Student: The target is a regulatory protein from Streptomyces, possibly just one domain of it: MPLMRATHCPVAQPVLANAGLAGRRRNRQPRIESLAYSFTLPGEPHCAATARTAIRSALDVHGLAPYADLAVLAATELIGTAVKLTPDRELYLSLRYRMGALRLVLWDQHPRHTDPDDVSLCTERRRSALWLLAACVSDCGGEWGTSEAEPPQRGVKSWAVLPCRSPELGPGAQDRGRMRA

The starting design is a 68-residue minibinder: MISLERLLEFVKEAREVEKDNKDMVEFLDEVKREAKNEKDVEYYVKKFRYAAKVGSEKFKKVFEKFLG

In silico complex, binder last:
């Protein structure tokens, strides 16, 4: 993650930014907008269960518990596919709330293919393996995809965007979405 | 309530119906191997609801029968 700008020190925080009057009530409760978690996982079959627990906890704390089942299903498919296709290598999972949606990104260490035909075949196999992710994303009107990381990065990034248009009601309160590649 | 026994009976029937679908067979084999209790049953039934939306007509019929 690139640095946001200058580092802010609590000692340097301006007293007149007393957003504390407006923000005092919000400082006691996690905000939906601040939901941002990242995990390094060992790339073994059991790590999905640990990730599920962490995701449910994060969503509950940030007031998005009605989306926990959907997020957990999506994360499990992302992790399971990576463990199957690139076993025993560390994985990076990111869960973030951005622009009214939960964003899940899984980055694995799958080897880069140099032959364009092999790239296509690998991508098609991965998309086929992610068929349950595609189904649940379509049902909630979200988006998903998978592609090799852009050089100089390595590995494959697979991701899902899960709209949270009704935080209190959960998915299914709006029109059904469709798969996007 | 759906029991583990009922889920495993469904998995067996679904596996025969989808025997030529490698991805589904692999998933069904996972369910048979990993489902241990009622909480697991609830979890997998939710996954099967999505699978049914994109599954074969035969799979949909077997799943509807399983739900009652």
């Amino acid at each position: 993650m690139p640095l946001m700008r200058a580092t802010h020190c609590p000692v340097a925080q301006p007293v007149l930014a007393n957003a504390g009057l407006a923000g005092r009530r919000r400082n006691r409760q996690p905000r939906i907008e601040s939901l941002a978690y990242s995990f390094t996982l060992p790339g073994e079959p059991h790590c999905a269960a640990t990730a599920r627990t962490a995701i449910r906890s994060a969503l509950d704390v940030h007031g998005l518990a009605p989306y926990a089942d959907l997020a957990v299903l999506a994360a499990t498919e992302l992790i399971g596919t990576a463990v199957k296709l690139t076993p025993d290598r560390e994985l990076y999972l990111s869960l973030r709330y951005r622009m009214g949606a939960l964003r899940l990104v899984l980055w694995d260490q799958h080897p880069r293919h140099t032959d364009p035909d092999d790239v296509s075949l690998c991508t098609e196999r991965r998309r086929s393996a992610l068929w349950l992710l595609a189904a649940c994303v379509s049902d909630c009107g979200g988006e998903w995809g998978t592609s090799e990381a852009e050089p100089p990065q390595r590995g494959v990034k697979s991701w899902a965007v899960l709209p949270c248009r009704s935080p209190e009601l959960g998915p299914g309160a709006q029109d059904r979405g469709r798969m996007r590649a | 309530m759906i029991s583990l026994e009922r889920l495993l009976e469904f998995v067996k029937e679904a596996r025969e119906v989808e025997k030529d679908n490698k991805d589904m067979v692999e998933f069904l084999d996972e369910v048979k191997r990993e489902a241990k209790n009622e909480k697991d049953v609830e979890y997998y039934v939710k996954k099967f609801r999505y699978a049914a939306k994109v599954g074969s007509e035969k799979f949909k019929k077997v799943f509807e029968k399983f739900l009652g």

Where do they meet?

Tutor: On a helical face of the target, where Leu73, Trp131, Leu132 and Ala135 offer hydrophobic surface, bordered by charged residues such as Arg52, Asp69, Glu77, Lys84 and Asp139. The binder covers it with its second and third helices. All structures and binding effects here are computed, not measured.

Student: How would binding shift if the binder took on tyrosine 43 to leucine?

Tutor: It is predicted to strengthen, so this becomes the working design. In the third helix, Tyr43 lies against the target's Arg52 and hydrogen-bonds to Thr76. Leucine gives up that bond and only grazes Arg52 and Leu73, while the binder's Val54 loses contact with Ala135. The contacts don't explain the gain, though a smaller side chain may fit more easily.

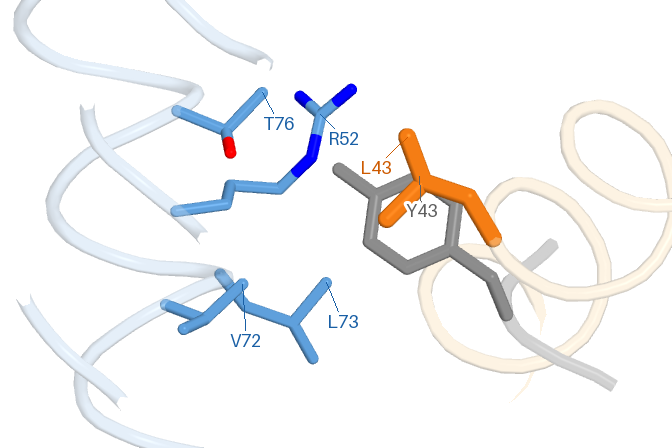
Tyrosine 43 to leucine near the target's Arg52, Leu73 and Thr76, with the old side chain gray, the new one orange and target residues blue. The close-ups each come from a single predicted structure, whose polar contacts are dashed; some don't hold up in repeat predictions, and the text doesn't count them.

Student: Is glutamate 42 to histidine likely to harm binding?

Tutor: Yes, it is predicted to, and we keep glutamate. This third-helix residue has no lasting contact with the target. Histidine adds a hydrogen bond to the target's Asp69, but the binder's Asp23 loses its bond to Ser128. A new bond need not improve the interface as a whole.

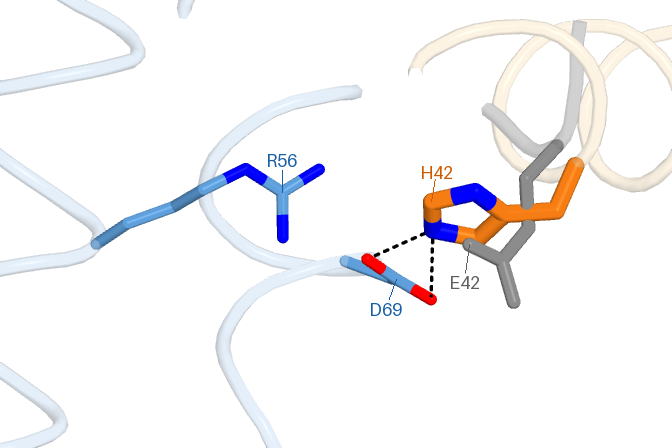
Glutamate 42 to histidine near the target's Arg56 and Asp69, with the old binder laid onto the new pose.

Student: With glutamate 30 to tyrosine, does the binder still hold on as well?

Tutor: No, its predicted hold is far weaker, so Glu30 stays. From the second helix, glutamate just brushes the target's Lys84. With tyrosine, the binder cannot be placed reliably, leaving no new contacts to interpret. A bulky ring may be hard to accommodate at this edge.

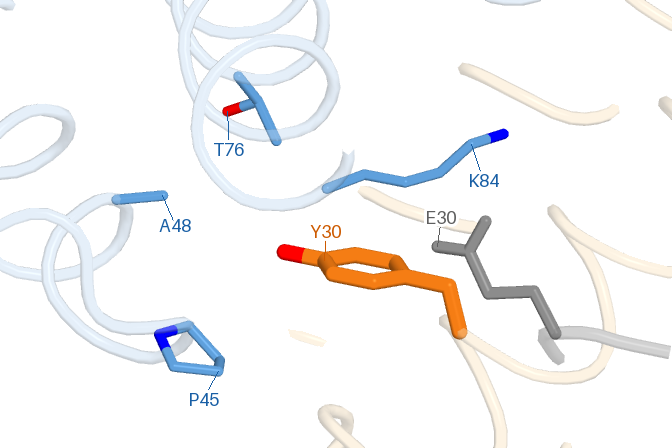
Glutamate 30 to tyrosine, with the target's Pro45, Ala48, Thr76 and Lys84.

Student: What does tyrosine 50 to aspartate do to affinity?

Tutor: Predicted affinity falls sharply, and we retain tyrosine. Its ring reaches from the third helix across the target's Leu73, Ala135, Cys136 and Asp139. The aspartate variant has no dependable bound arrangement, plausibly because a short, negative side chain leaves that surface uncovered and repels Asp139.

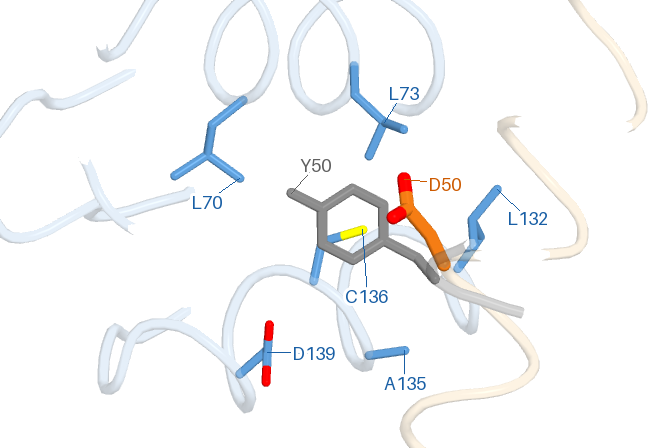
Tyrosine 50 to aspartate among the target's Leu73, Ala135, Cys136 and Asp139.

Student: How would binding respond to phenylalanine 27 to leucine?

Tutor: It would probably strengthen, and the working design takes this substitution. Phe27, in the second helix, rests against the target's Trp131 and Leu132. Leucine keeps only Trp131, but the binder's Val54 regains Ala135. Perhaps a smaller hydrophobic group lets the two helices settle better around Trp131.

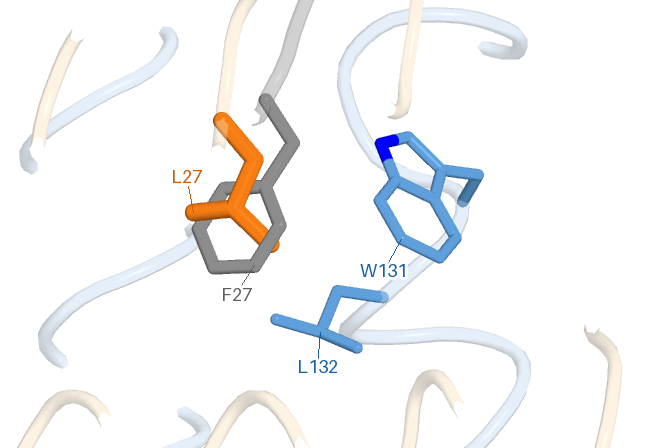
Phenylalanine 27 to leucine beside the target's Trp131 and Leu132.

Student: Is lysine 47 to arginine likely to be harmful?

Tutor: No, it is predicted to help, so arginine joins the working design. Lys47, in the third helix, contacts the target's Leu73 and Leu132 and forms a salt bridge with Glu77. Arginine keeps the bridge and leans on Thr76 instead, while the binder's Lys46 gains packing against Leu73 and loses it against Asp69. Arginine's broad, charged tip may pair better with Glu77.

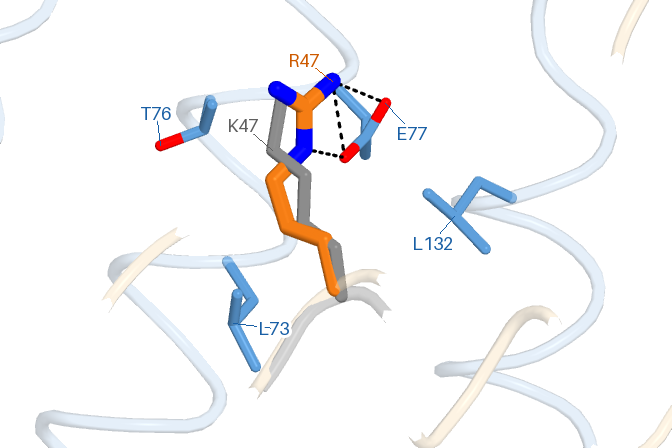
Lysine 47 to arginine, with the target's Leu73, Thr76, Glu77 and Leu132.

Student: Does the arginine 49 to tyrosine variant hold on as well as before?

Tutor: Yes, about as well in the prediction, and the working design is unchanged. Neither side chain at this third-helix position engages the target consistently, which probably explains the tolerance. The hydrogen bond from the binder's Asp23 to Ser128 disappears here too, so that loss alone is unlikely to explain the His42 result.

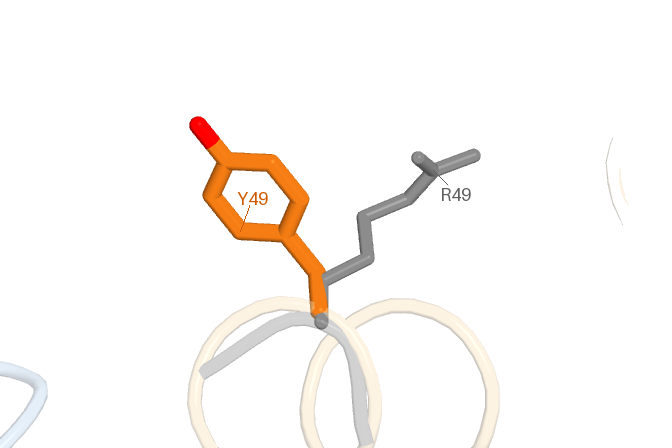
Arginine 49 to tyrosine, with no target residue close enough to be drawn.

Student: Evaluate the effect of valine 54 to aspartate on affinity.

Tutor: Computed affinity decreases, so valine remains. From the third helix, it nestles against the target's Trp131 and Ala135. Aspartate loses Trp131 and hardly reaches Ala135. A carboxylate favors water and is presumably a poor partner for this nonpolar patch.

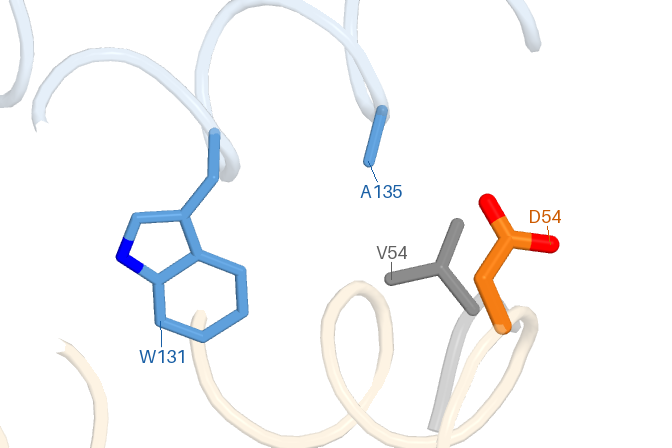
Valine 54 to aspartate beside the target's Trp131 and Ala135.

Student: Would binding shift with leucine 43 to isoleucine?

Tutor: Probably not, and we stay with leucine. In the current working design, Leu43 sits against the target's Arg52. Isoleucine does too and adds Leu73, without a clear predicted benefit. These similarly sized hydrophobic residues seem interchangeable here.

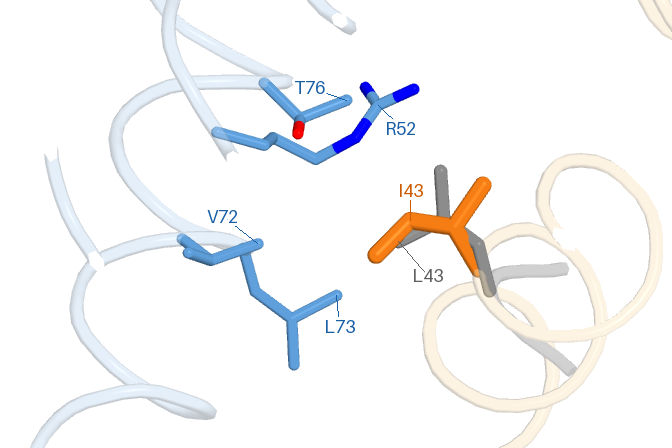
Leucine 43 to isoleucine near the target's Arg52, Val72, Leu73 and Thr76.

Student: Is arginine 47 to methionine likely to hurt?

Tutor: Yes, weaker binding is predicted, so arginine stays. Methionine lies against the target's Leu73, Glu77 and Leu132 in place of Thr76, but cannot form the salt bridge. Elsewhere, the binder's Asp40 gains a bridge to Arg52, while its Glu30 and Lys39 approach like charges on the target, Glu77 and Arg56. Hydrophobic contact apparently cannot replace the charge pair at 47.

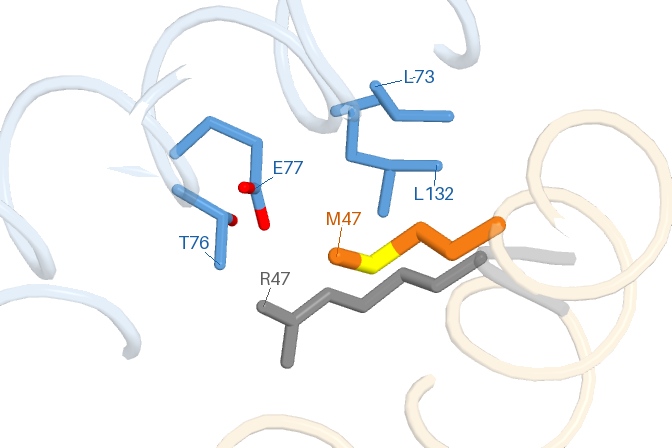
Arginine 47 to methionine, with the target's Leu73, Thr76, Glu77 and Leu132.

Student: Does the binder hold on as well with arginine 47 to glutamine?

Tutor: No, it is expected to hold far less well, and we discard the substitution. Arginine's contacts with the target's Thr76 and Glu77 give way to an uncertain placement of the whole binder. Glutamine offers neither a positive charge nor methionine's hydrophobic surface, which may explain the larger drop.

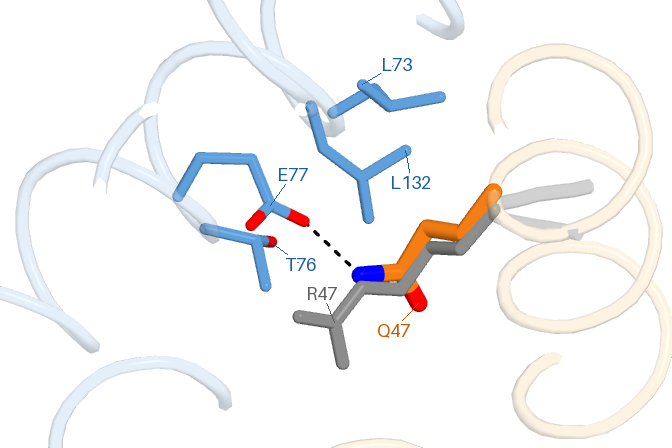
Arginine 47 to glutamine, with the target's Leu73, Thr76, Glu77 and Leu132.

Student: How does tyrosine 50 to glutamate affect affinity?

Tutor: Modelled affinity decreases, so Tyr50 is kept. Of the ring's packing partners on the target, glutamate retains only Cys136, and it brings a negative charge close to Asp139. The binder's Val54 also slips off Ala135. Glutamate's extra length may soften the loss compared with aspartate, but both results suggest this spot favors a broad, uncharged side chain.

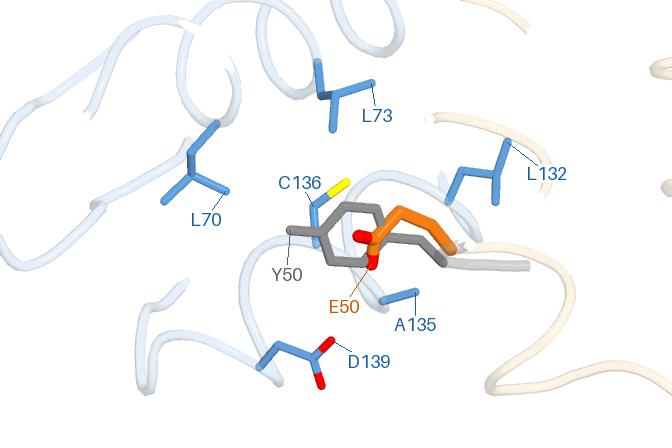
Tyrosine 50 to glutamate among the target's Leu73, Ala135, Cys136 and Asp139.

Student: What would happen to binding with alanine 51 to leucine?

Tutor: It would likely weaken greatly, and alanine stays. Its methyl group, on the third helix, sits directly against the target's Trp131. With leucine, no trustworthy complex emerges. The likely reason is lack of room, since even a hydrophobic side chain can push hydrophobic surfaces apart.

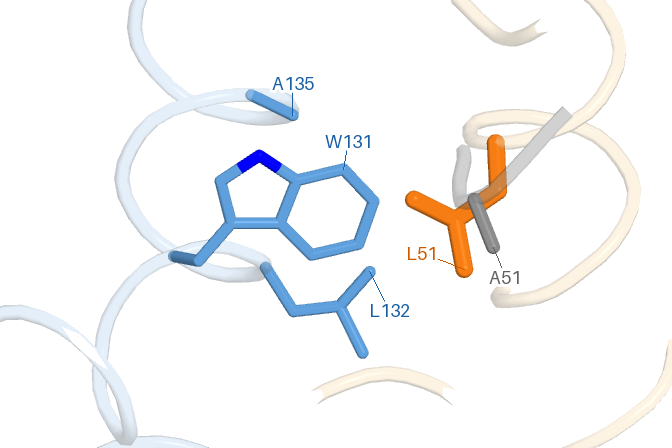
Alanine 51 to leucine beside the target's Trp131, Leu132 and Ala135.

Student: Is leucine 27 to threonine likely to be harmful?

Tutor: Yes, the prediction is weaker binding, so we keep Leu27. Leucine makes solid contact with the target's Trp131, whereas the shorter, more polar threonine only skims Trp131 and Leu132. Together with phenylalanine, this suggests that a medium-sized hydrophobic residue fits best.

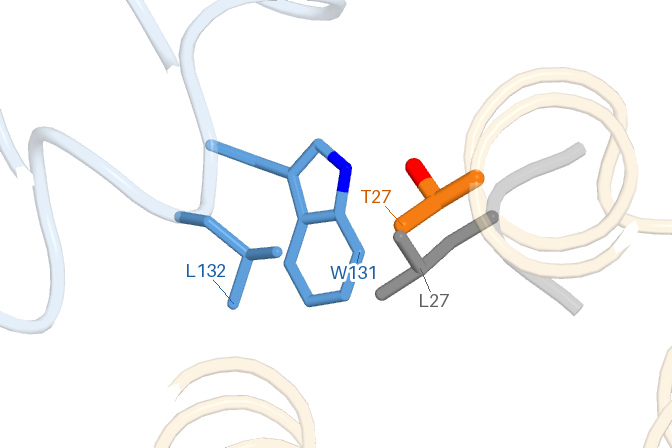
Leucine 27 to threonine beside the target's Trp131 and Leu132.

Student: Does the leucine 43 to tryptophan variant hold on as well as before?

Tutor: No, far less well by prediction, so leucine remains. Tryptophan keeps the target's Arg52 and adds Arg56, Val72 and Leu73, but the binder's Lys46 loses Leu73 and its Tyr50 loses Ala135. The large ring may prop the third helix away from the target, consistent with tyrosine also faring worse than leucine here.

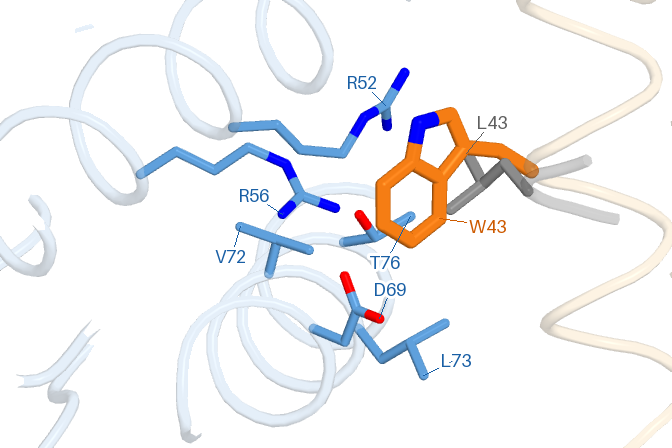
Leucine 43 to tryptophan, with the target's Arg52, Arg56, Val72 and Leu73.

Student: Which design comes out best overall?

Tutor: The one combining tyrosine 43 to leucine, phenylalanine 27 to leucine and lysine 47 to arginine. It is predicted to bind far better than the starting design, with a confidently modelled interface. Its sequence is: MISLERLLEFVKEAREVEKDNKDMVELLDEVKREAKNEKDVELYVKRFRYAAKVGSEKFKKVFEKFLG

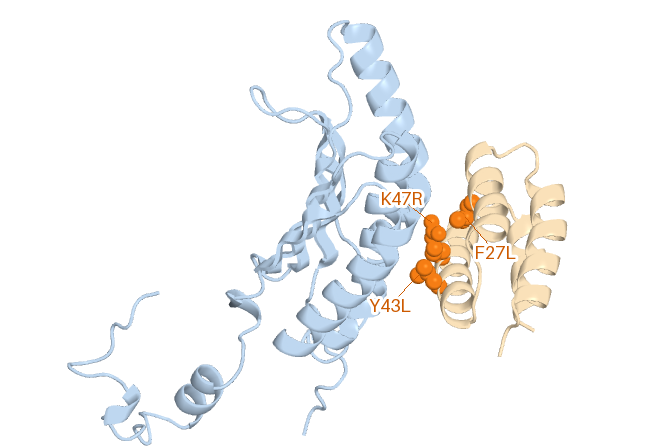
The whole final complex, with the target pale blue, the binder pale orange and the side chains that differ from the start as orange spheres.

Student: So what does this target want from a binder?

Tutor: The predictions favor a snug hydrophobic fit around the target's Trp131, with medium-sized Leu27, small Ala51 and nonpolar Val54 from the binder. They favor the broad ring of Tyr50 across Leu73, Ala135 and Cys136, and leucine or isoleucine at 43 against Arg52. Position 47 does best with a positive charge facing Glu77, preferably arginine.

The binder's Asp23 and Met24 also contact Trp131, and its Glu26, Lys46 and Lys53 form salt bridges with Lys84, Asp69 and Asp139, though none of these positions is varied here. Position 49, away from the interface, tolerates tyrosine.

The predictions argue against acidic residues at 50 or 54, a neutral one at 47, phenylalanine or threonine at 27, histidine at 42, and extra bulk at 30, 43 or 51. Throughout, they favor side chains that fit without disturbing their neighbors over ones that simply touch more of the target.